# Shaping a nanobody against high-potential iron-sulfur protein

The target is high-potential iron-sulfur protein from Gammaproteobacteria: MPTRRNFLKTTAGLALIPLVNLPVTARAAEKVTEDDPTAMAMKYHHDATAAPRADKSGTAAADQFCHNCQFYTAADEGWGGCALFQNRLVAAEGWCIGWVPKAG

The starting nanobody is: QVQLVESGGGLAKPGGSLRLSCVATGTISLIVTMGWYRQAPGKDRELVAEITDDGRTKYADSVKGRFTISRDDAKNAVYLQMSDLKSEDTAVYYCNILGIIVVNGQYRAGIYWGQGTRVTVSS

The predicted pose of the binder on its target:
């Protein structure tokens, strides 16, 4: 007889499982991946030392990071929202070609 | 909103020259990268040349030495000087920019394309 081994039956719907499935929630922000089309166009890298940085606006290339960029807002440990990526998370030690030093 | 307008396409003979122009209009805070792509019939769109806001350029091998990209940030314009044209340069040429704009008081990056200008190189 072809019995699904899961006649053990998935526990879905049983009283032992919470009535509400909360894993599906709106996320505060998602991390940008390096292969994202916008990230590729912006030459974004999680590790700024791997990025094609150049001296810009009086700041040496080696000193440019997301965490000192005008568009960055710190959020999680080592990550922050970037306005240029619709506030998706970028690595604090990353960089993209849109880098601009924080004002003031 | 950003709009790109290309001009300068047309018919040329082999060995001839054309100069393509593209002007970006709209509310743009900074243009990071400007470039030209082309698409010949039955082929994928390919990069021809690009220029970044720090002046670095990149060219496809097939056009290196014959084409020159330049930009004029005061006019939000990018140019492609095409020299020594060949039949293989026949394509629709598209202007492309990577820019930073303001939407509802917030900065965002945007990628914008022109509608294209046709270049035909034939005897």
């Amino acid at each position: 007889m072809p019995t699904r081994r899961n006649f053990l039956k998935t526990t879905a719907g049983l009283a032992l499982i919470p009535l509400v499935n909360l894993p599906v929630t709106a996320r505060a922000a998602e991390k940008v991946t390096e292969d994202d089309p916008t990230a590729m166009a912006m030459k974004y890298h999680h590790d700024a030392t791997a990025a094609p940085r150049a001296d810009k606006s009086g700041t040496a290339a080696a000193d440019q990071f997301c965490h000192n960029c005008q568009f960055y807002t710190a959020a999680d440990e080592g990550w922050g929202g970037c306005a240029l990526f619709q506030n998706r998370l970028v690595a604090a030690e990353g960089w993209c070609i849109g880098w601009v030093p924080k004002a003031g | 909103q950003v709009q790109l307008v290309e001009s300068g396409g047309g018919l040329a003979k082999p060995g001839g020259s054309l100069r393509l122009s593209c002007v970006a209009t709209g509310t743009i805070s900074l243009i990071v990268t400007m470039g030209w792509y082309r698409q010949a019939p039955g082929k994928d769109r390919e990069l021809v040349a690009e220029i970044t806001d720090d002046g670095r350029t990149k060219y496809a091998d097939s056009v290196k030495g014959r084409f020159t990209i330049s930009r004029d940030d005061a006019k939000n314009a990018v140019y492609l000087q095409m020299s020594d044209l060949k039949s293989e340069d026949t394509a629709v040429y598209y202007c492309n920019i990577l820019g930073i704009i303001v939407v509802n008081g917030q900065y965002r990056a945007g990628i914008y394309w022109g509608q294209g200008t046709r270049v035909t190189v034939s005897s």

The site combines a helix bearing target A41 and M42 with several loops. The binder's CDR3 covers a hydrophobic patch: L98 rests on target A41 and M42, I100 on F71 and L84, Y107 on F71, and A109 on M42 and L84. Binder V32 in CDR1 and T52 in CDR2 both meet target I97. CDR2 also makes polar contacts, with salt bridges from E50 to target K43 and from D53 to target K56, and a hydrogen bond from R56 to the backbone of target P52.

Numbering runs sequentially along each chain and follows no antibody scheme. None of these binders has been made or assayed, so all structures and binding effects are predictions. Each step starts from the best design so far, called the parent, and is judged against it.

## CDR3 and the hydrophobic patch

What does the CDR3 substitution I100Q do?

Predicted affinity decreases, and the parent stays. Binder I100 lies against target F71 and L84, whereas the glutamine variant cannot be placed reliably. A polar amide is probably a poor partner for an aromatic ring and a leucine side chain.

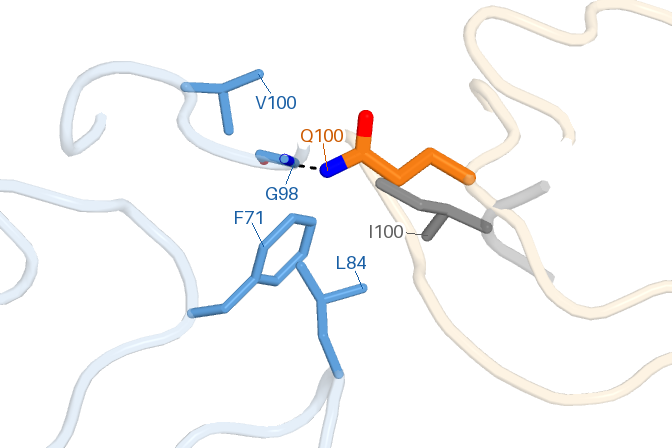
Binder I100Q is shown near target F71, L84, G98 and V100, with the old side chain gray, the new one orange and target residues blue. Throughout, dashed lines are the polar contacts of just the one model drawn; some don't hold up in repeat predictions, and the text doesn't count them.

How does the design respond to Y107L, further along CDR3?

The modelled interface deteriorates, so tyrosine is kept. In the parent it leans on target F71; with leucine, the binding geometry is uncertain. Since leucine is also hydrophobic, the result suggests that the shape or reach of the flat ring matters here.

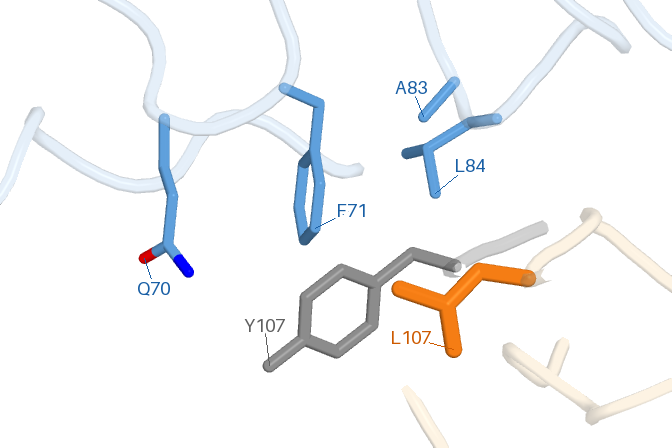
Binder Y107L is shown with target Q70, F71, A83 and L84.

What follows from L98E, near the start of the same loop?

Predicted affinity decreases sharply, and the substitution is dropped. Binder L98 sits against A41 and M42 on the target helix. No dependable arrangement emerges for glutamate, but a likely cost is stripping water from a charge beside nonpolar side chains that cannot compensate.

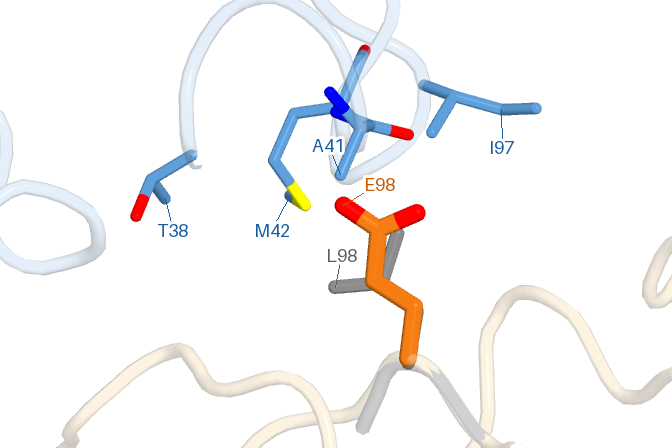
Binder L98E is laid onto the parent's pose beside target T38, A41, M42 and I97.

## CDR2 and the loop around target K56

What happens with D53E in CDR2?

Predicted affinity is essentially unchanged, and the parent keeps D53. Aspartate forms a salt bridge with target K56, while the longer glutamate only grazes that lysine. Keeping a negative charge nearby may matter more than the exact geometry of the pair.

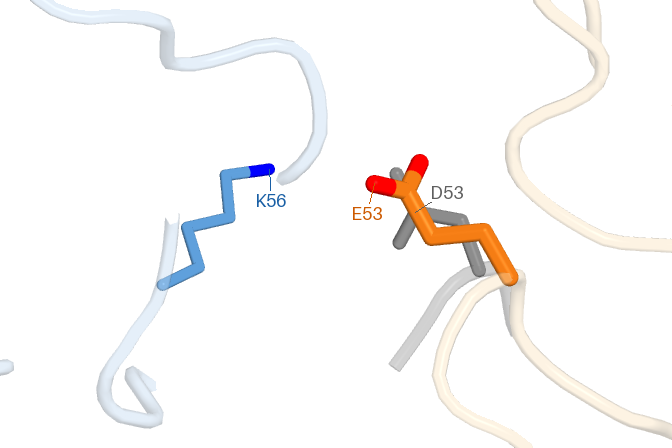
Binder D53E is shown beside target K56.

How does R56F, also in CDR2, fare?

This step decreases predicted affinity and is set aside. Binder R56 hydrogen-bonds to the backbone of target P52. The phenylalanine variant has no trustworthy placement, but its ring cannot donate such a bond, which plausibly accounts for the loss.

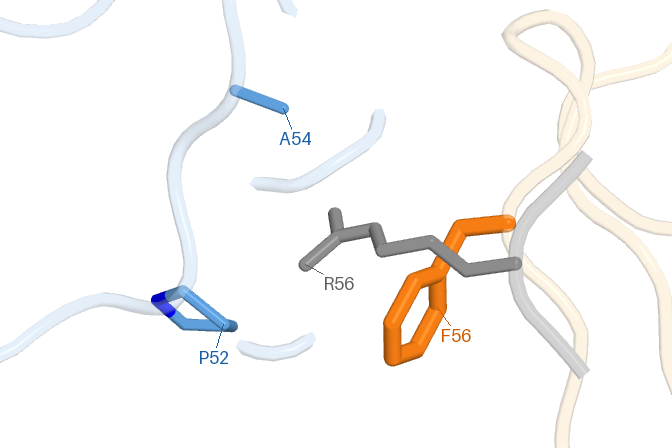
Binder R56F is shown with target P52 and A54.

## Across the CDR loops

What is the combined effect of V32I in CDR1, D53N in CDR2 and V103R in CDR3?

The modelled interface deteriorates, and none is carried forward. In the parent, V32 touches target I97, D53 pairs with target K56, and V103 has no lasting contact. The variant's contacts are unresolved. Removing the charge at binder position 53 is one possible cause, but this step cannot separate it from the added bulk at 32 or the new charge at 103.

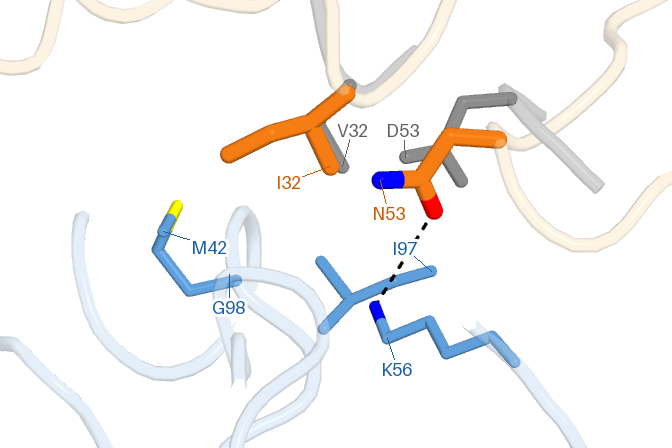
Binder V32I and D53N are shown with target M42, K56, I97 and G98.

What does Y107R do in CDR3?

It decreases predicted affinity, so Y107 remains. The ring that meets target F71 gives way to a flexible, charged chain, and the model settles on no clear binding mode. With both leucine and arginine falling short, an aromatic side chain looks like the better match.

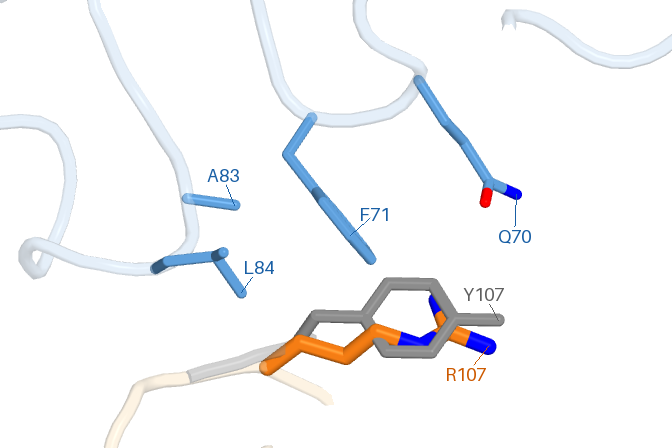
Binder Y107R is shown with target Q70, F71, A83 and L84.

And what of A109Y, two residues along?

The modelled interface deteriorates severely, and the parent is retained. Binder A109 nestles against target M42 and L84, and its backbone hydrogen-bonds to that of L84. Such a close approach probably leaves too little room for tyrosine, although the variant's structure is too uncertain to show this.

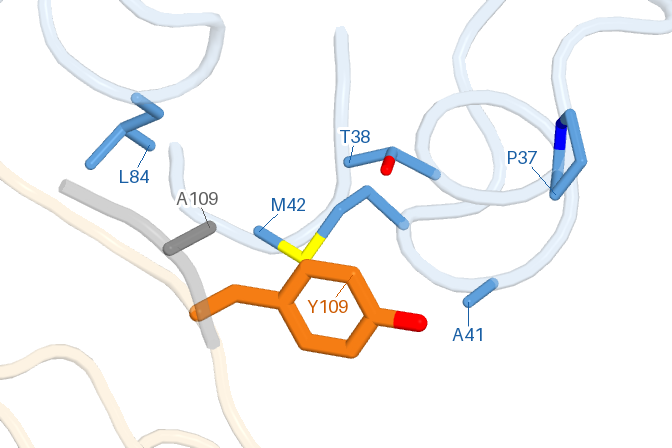
Binder A109Y is shown with target P37, T38, A41, M42 and L84.

Back in CDR2, how does D53S compare with the parent?

Predicted affinity decreases, and aspartate stays. Serine is polar but uncharged, so it cannot reproduce the salt bridge to target K56. Its own contacts cannot be assigned, yet the contrast with glutamate points to charge as the useful property.

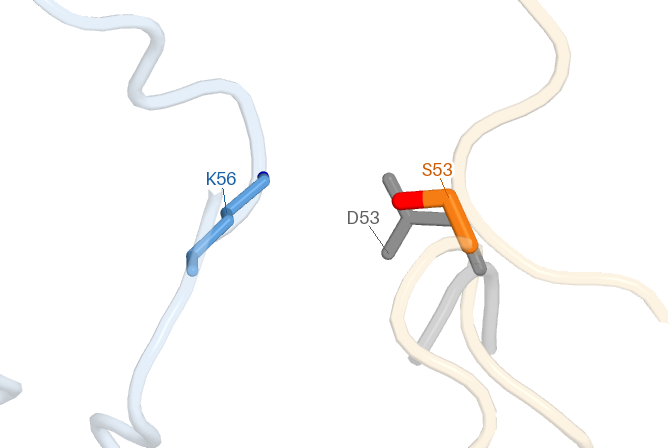
Binder D53S is shown beside target K56.

What results when D53Y and R56Y in CDR2 accompany R108I in CDR3?

Together they decrease predicted affinity, and all are discarded. The parent's D53 and R56 make polar contacts with target K56 and P52 respectively, while its R108 only brushes target A83, L84 and Q86. The variant yields no reliable complex. Replacing the charged CDR2 side chains may be responsible, though the individual effects are not separated.

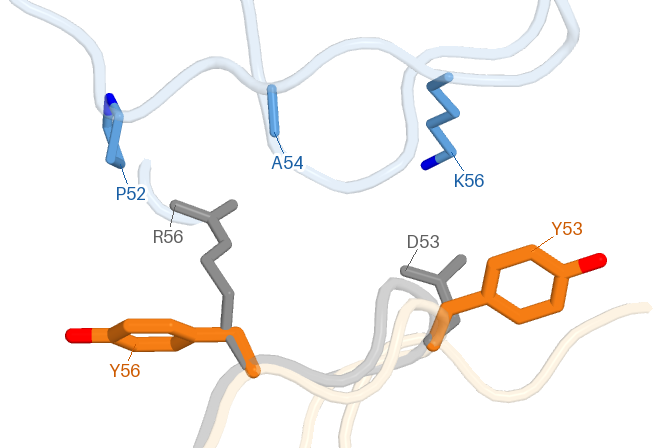
Binder D53Y and R56Y are laid onto the parent's pose near target P52, A54 and K56.

What comes of N104G, in the middle of CDR3?

The modelled interface holds about level, and the parent is unchanged. Neither asparagine nor glycine makes a persistent contact with the target, which is consistent with a position that contributes little to the interface.

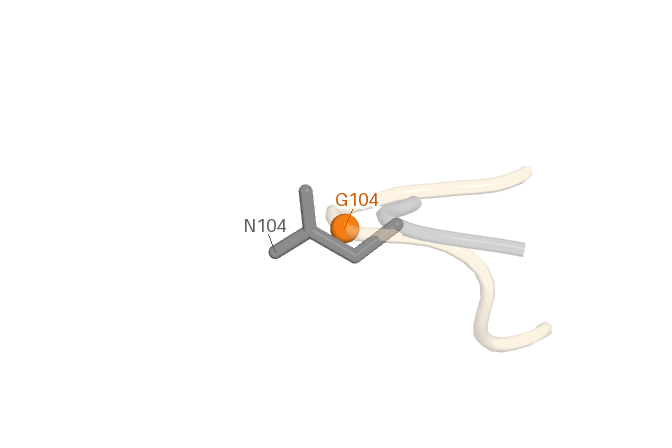
Binder N104G is shown with no target residue close enough to draw.

How does A109S affect the design?

Predicted affinity stays about the same, so alanine is retained. Like alanine, serine touches target L84 and hydrogen-bonds to its backbone, though the contact with target M42 is no longer seen. Set beside the tyrosine result, this suggests that compactness matters more here than strict hydrophobicity.

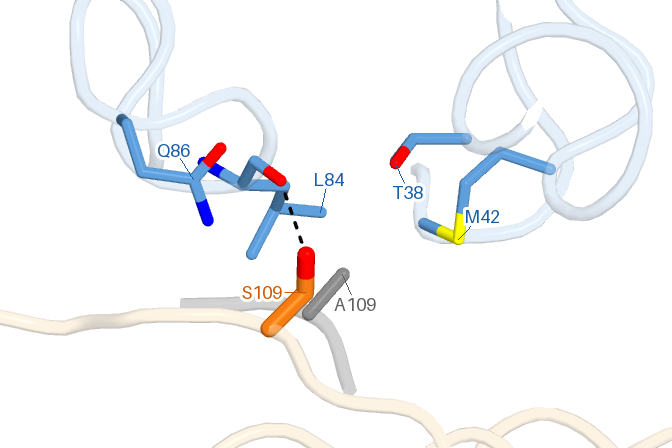
Binder A109S is shown with target T38, M42, L84 and Q86.

## CDR2 beside target I97

What is the effect of D53W?

The modelled interface deteriorates, and the substitution is not kept. A large neutral ring replaces the partner of target K56, and where it would sit is unclear. Small serine and bulky tryptophan both do worse than aspartate, so lost charge is a simpler explanation than size.

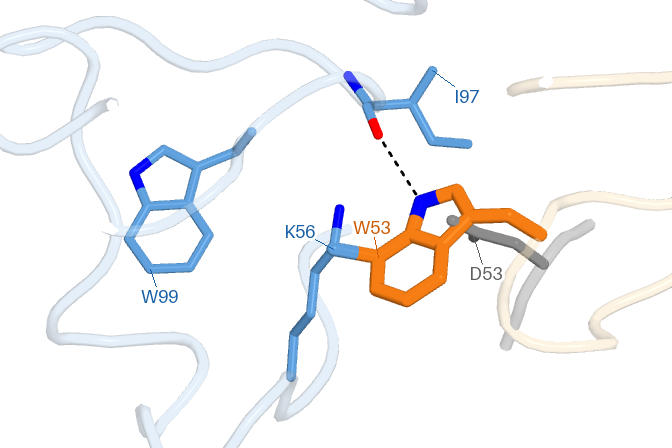
Binder D53W is shown with target K56, I97 and W99.

What is the effect of T52W, one position earlier?

Predicted affinity increases, and this variant becomes the parent. Threonine contacts target I97; tryptophan keeps that contact and also reaches target K43 and P52. The gain may come from offering more nonpolar surface to this region, where even lysine presents a hydrocarbon stretch.

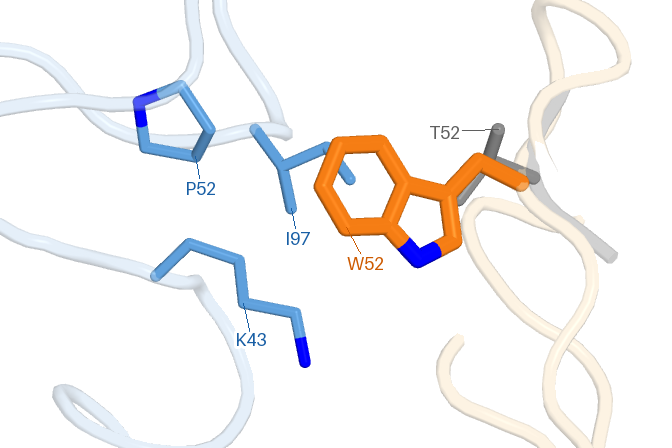
Binder T52W is shown with target K43, P52 and I97.

## CDR1 and CDR3 around target F71 and L84

What happens when S29F in CDR1 joins R108Y and A109P in CDR3?

The modelled interface improves, and all three pass into the new parent alongside W52. Binder S29 has no stable contact, whereas F29 lies against target F71. Binder Y108 rests on target Q86, as R108 does in the preceding parent. Binder P109 preserves alanine's packing with target M42 and L84, but the backbone hydrogen bond to L84 disappears, consistent with proline's lack of an amide hydrogen.

Other contacts shift too. Binder Y107 gains a backbone hydrogen bond to target Q86, while binder E50 loses its salt bridge to target K43 and binder I100 loses touch with target F71. New aromatic packing and a stiffer CDR3 could outweigh those losses, but no single substitution can take the credit.

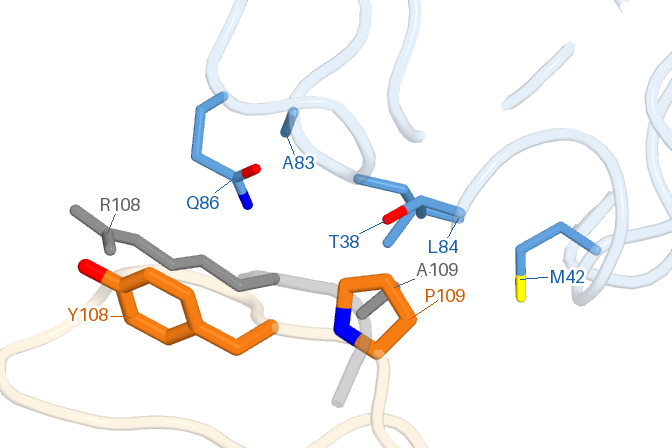
Binder A109P and R108Y are shown with target T38, M42, A83, L84 and Q86.

## CDR2 near target K43, P52 and I97

In this parent, what does W52V do?

It increases predicted affinity, and valine is carried forward. Tryptophan touches target K43, P52 and I97, while valine touches only I97, so the contacts alone do not explain the gain. Both residues are more hydrophobic than the original threonine, which suggests that nonpolar character beside target I97 matters more than bulk. Valine and threonine are not compared in the same background, however.

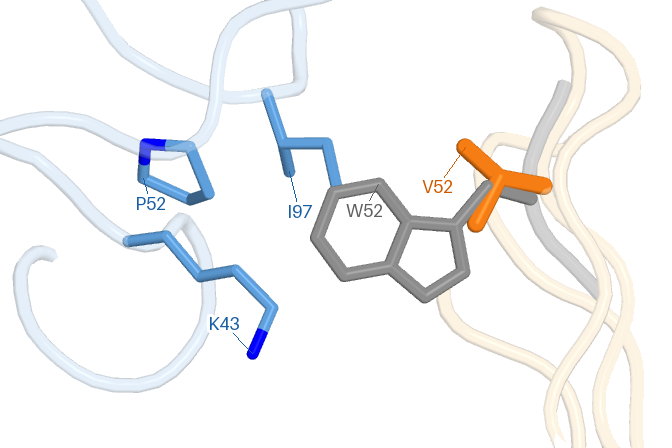
Binder W52V is shown with target K43, P52 and I97.

## The interface as a whole

The best design overall is: QVQLVESGGGLAKPGGSLRLSCVATGTIFLIVTMGWYRQAPGKDRELVAEIVDDGRTKYADSVKGRFTISRDDAKNAVYLQMSDLKSEDTAVYYCNILGIIVVNGQYYPGIYWGQGTRVTVSS

It carries S29F, T52V, R108Y and A109P relative to the start. Its predicted affinity is far higher, although the modelled interface is only moderately certain.

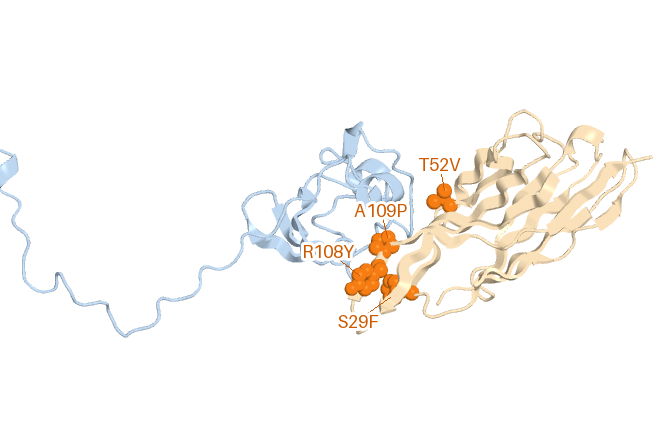
The whole final complex is shown with the target pale blue, the binder pale orange and the side chains that differ from the start as orange spheres.

The predictions favor a binder that covers target M42, F71 and L84 with hydrophobic side chains. That means nonpolar residues at binder positions 98 and 100, an aromatic ring at 107, and a compact residue at 109. Binder F29, Y108 and P109 are favored as a group, with F29 on target F71, Y108 on Q86, and P109 against T38, M42 and L84.

Toward target I97, the favored design presents V32 and a hydrophobic residue at binder position 52, where valine is preferred to tryptophan in the final background. Beside them, the predictions favor an acidic residue at binder 53 facing target K56, and arginine at binder 56 to hydrogen-bond with the backbone of target P52.

The binder changes most strongly disfavored are a negative charge at 98 and a bulky ring at 109. The predictions also argue against a polar amide at 100, removing the ring at 107, neutralizing 53, or exchanging the arginine at 56 for an aromatic side chain.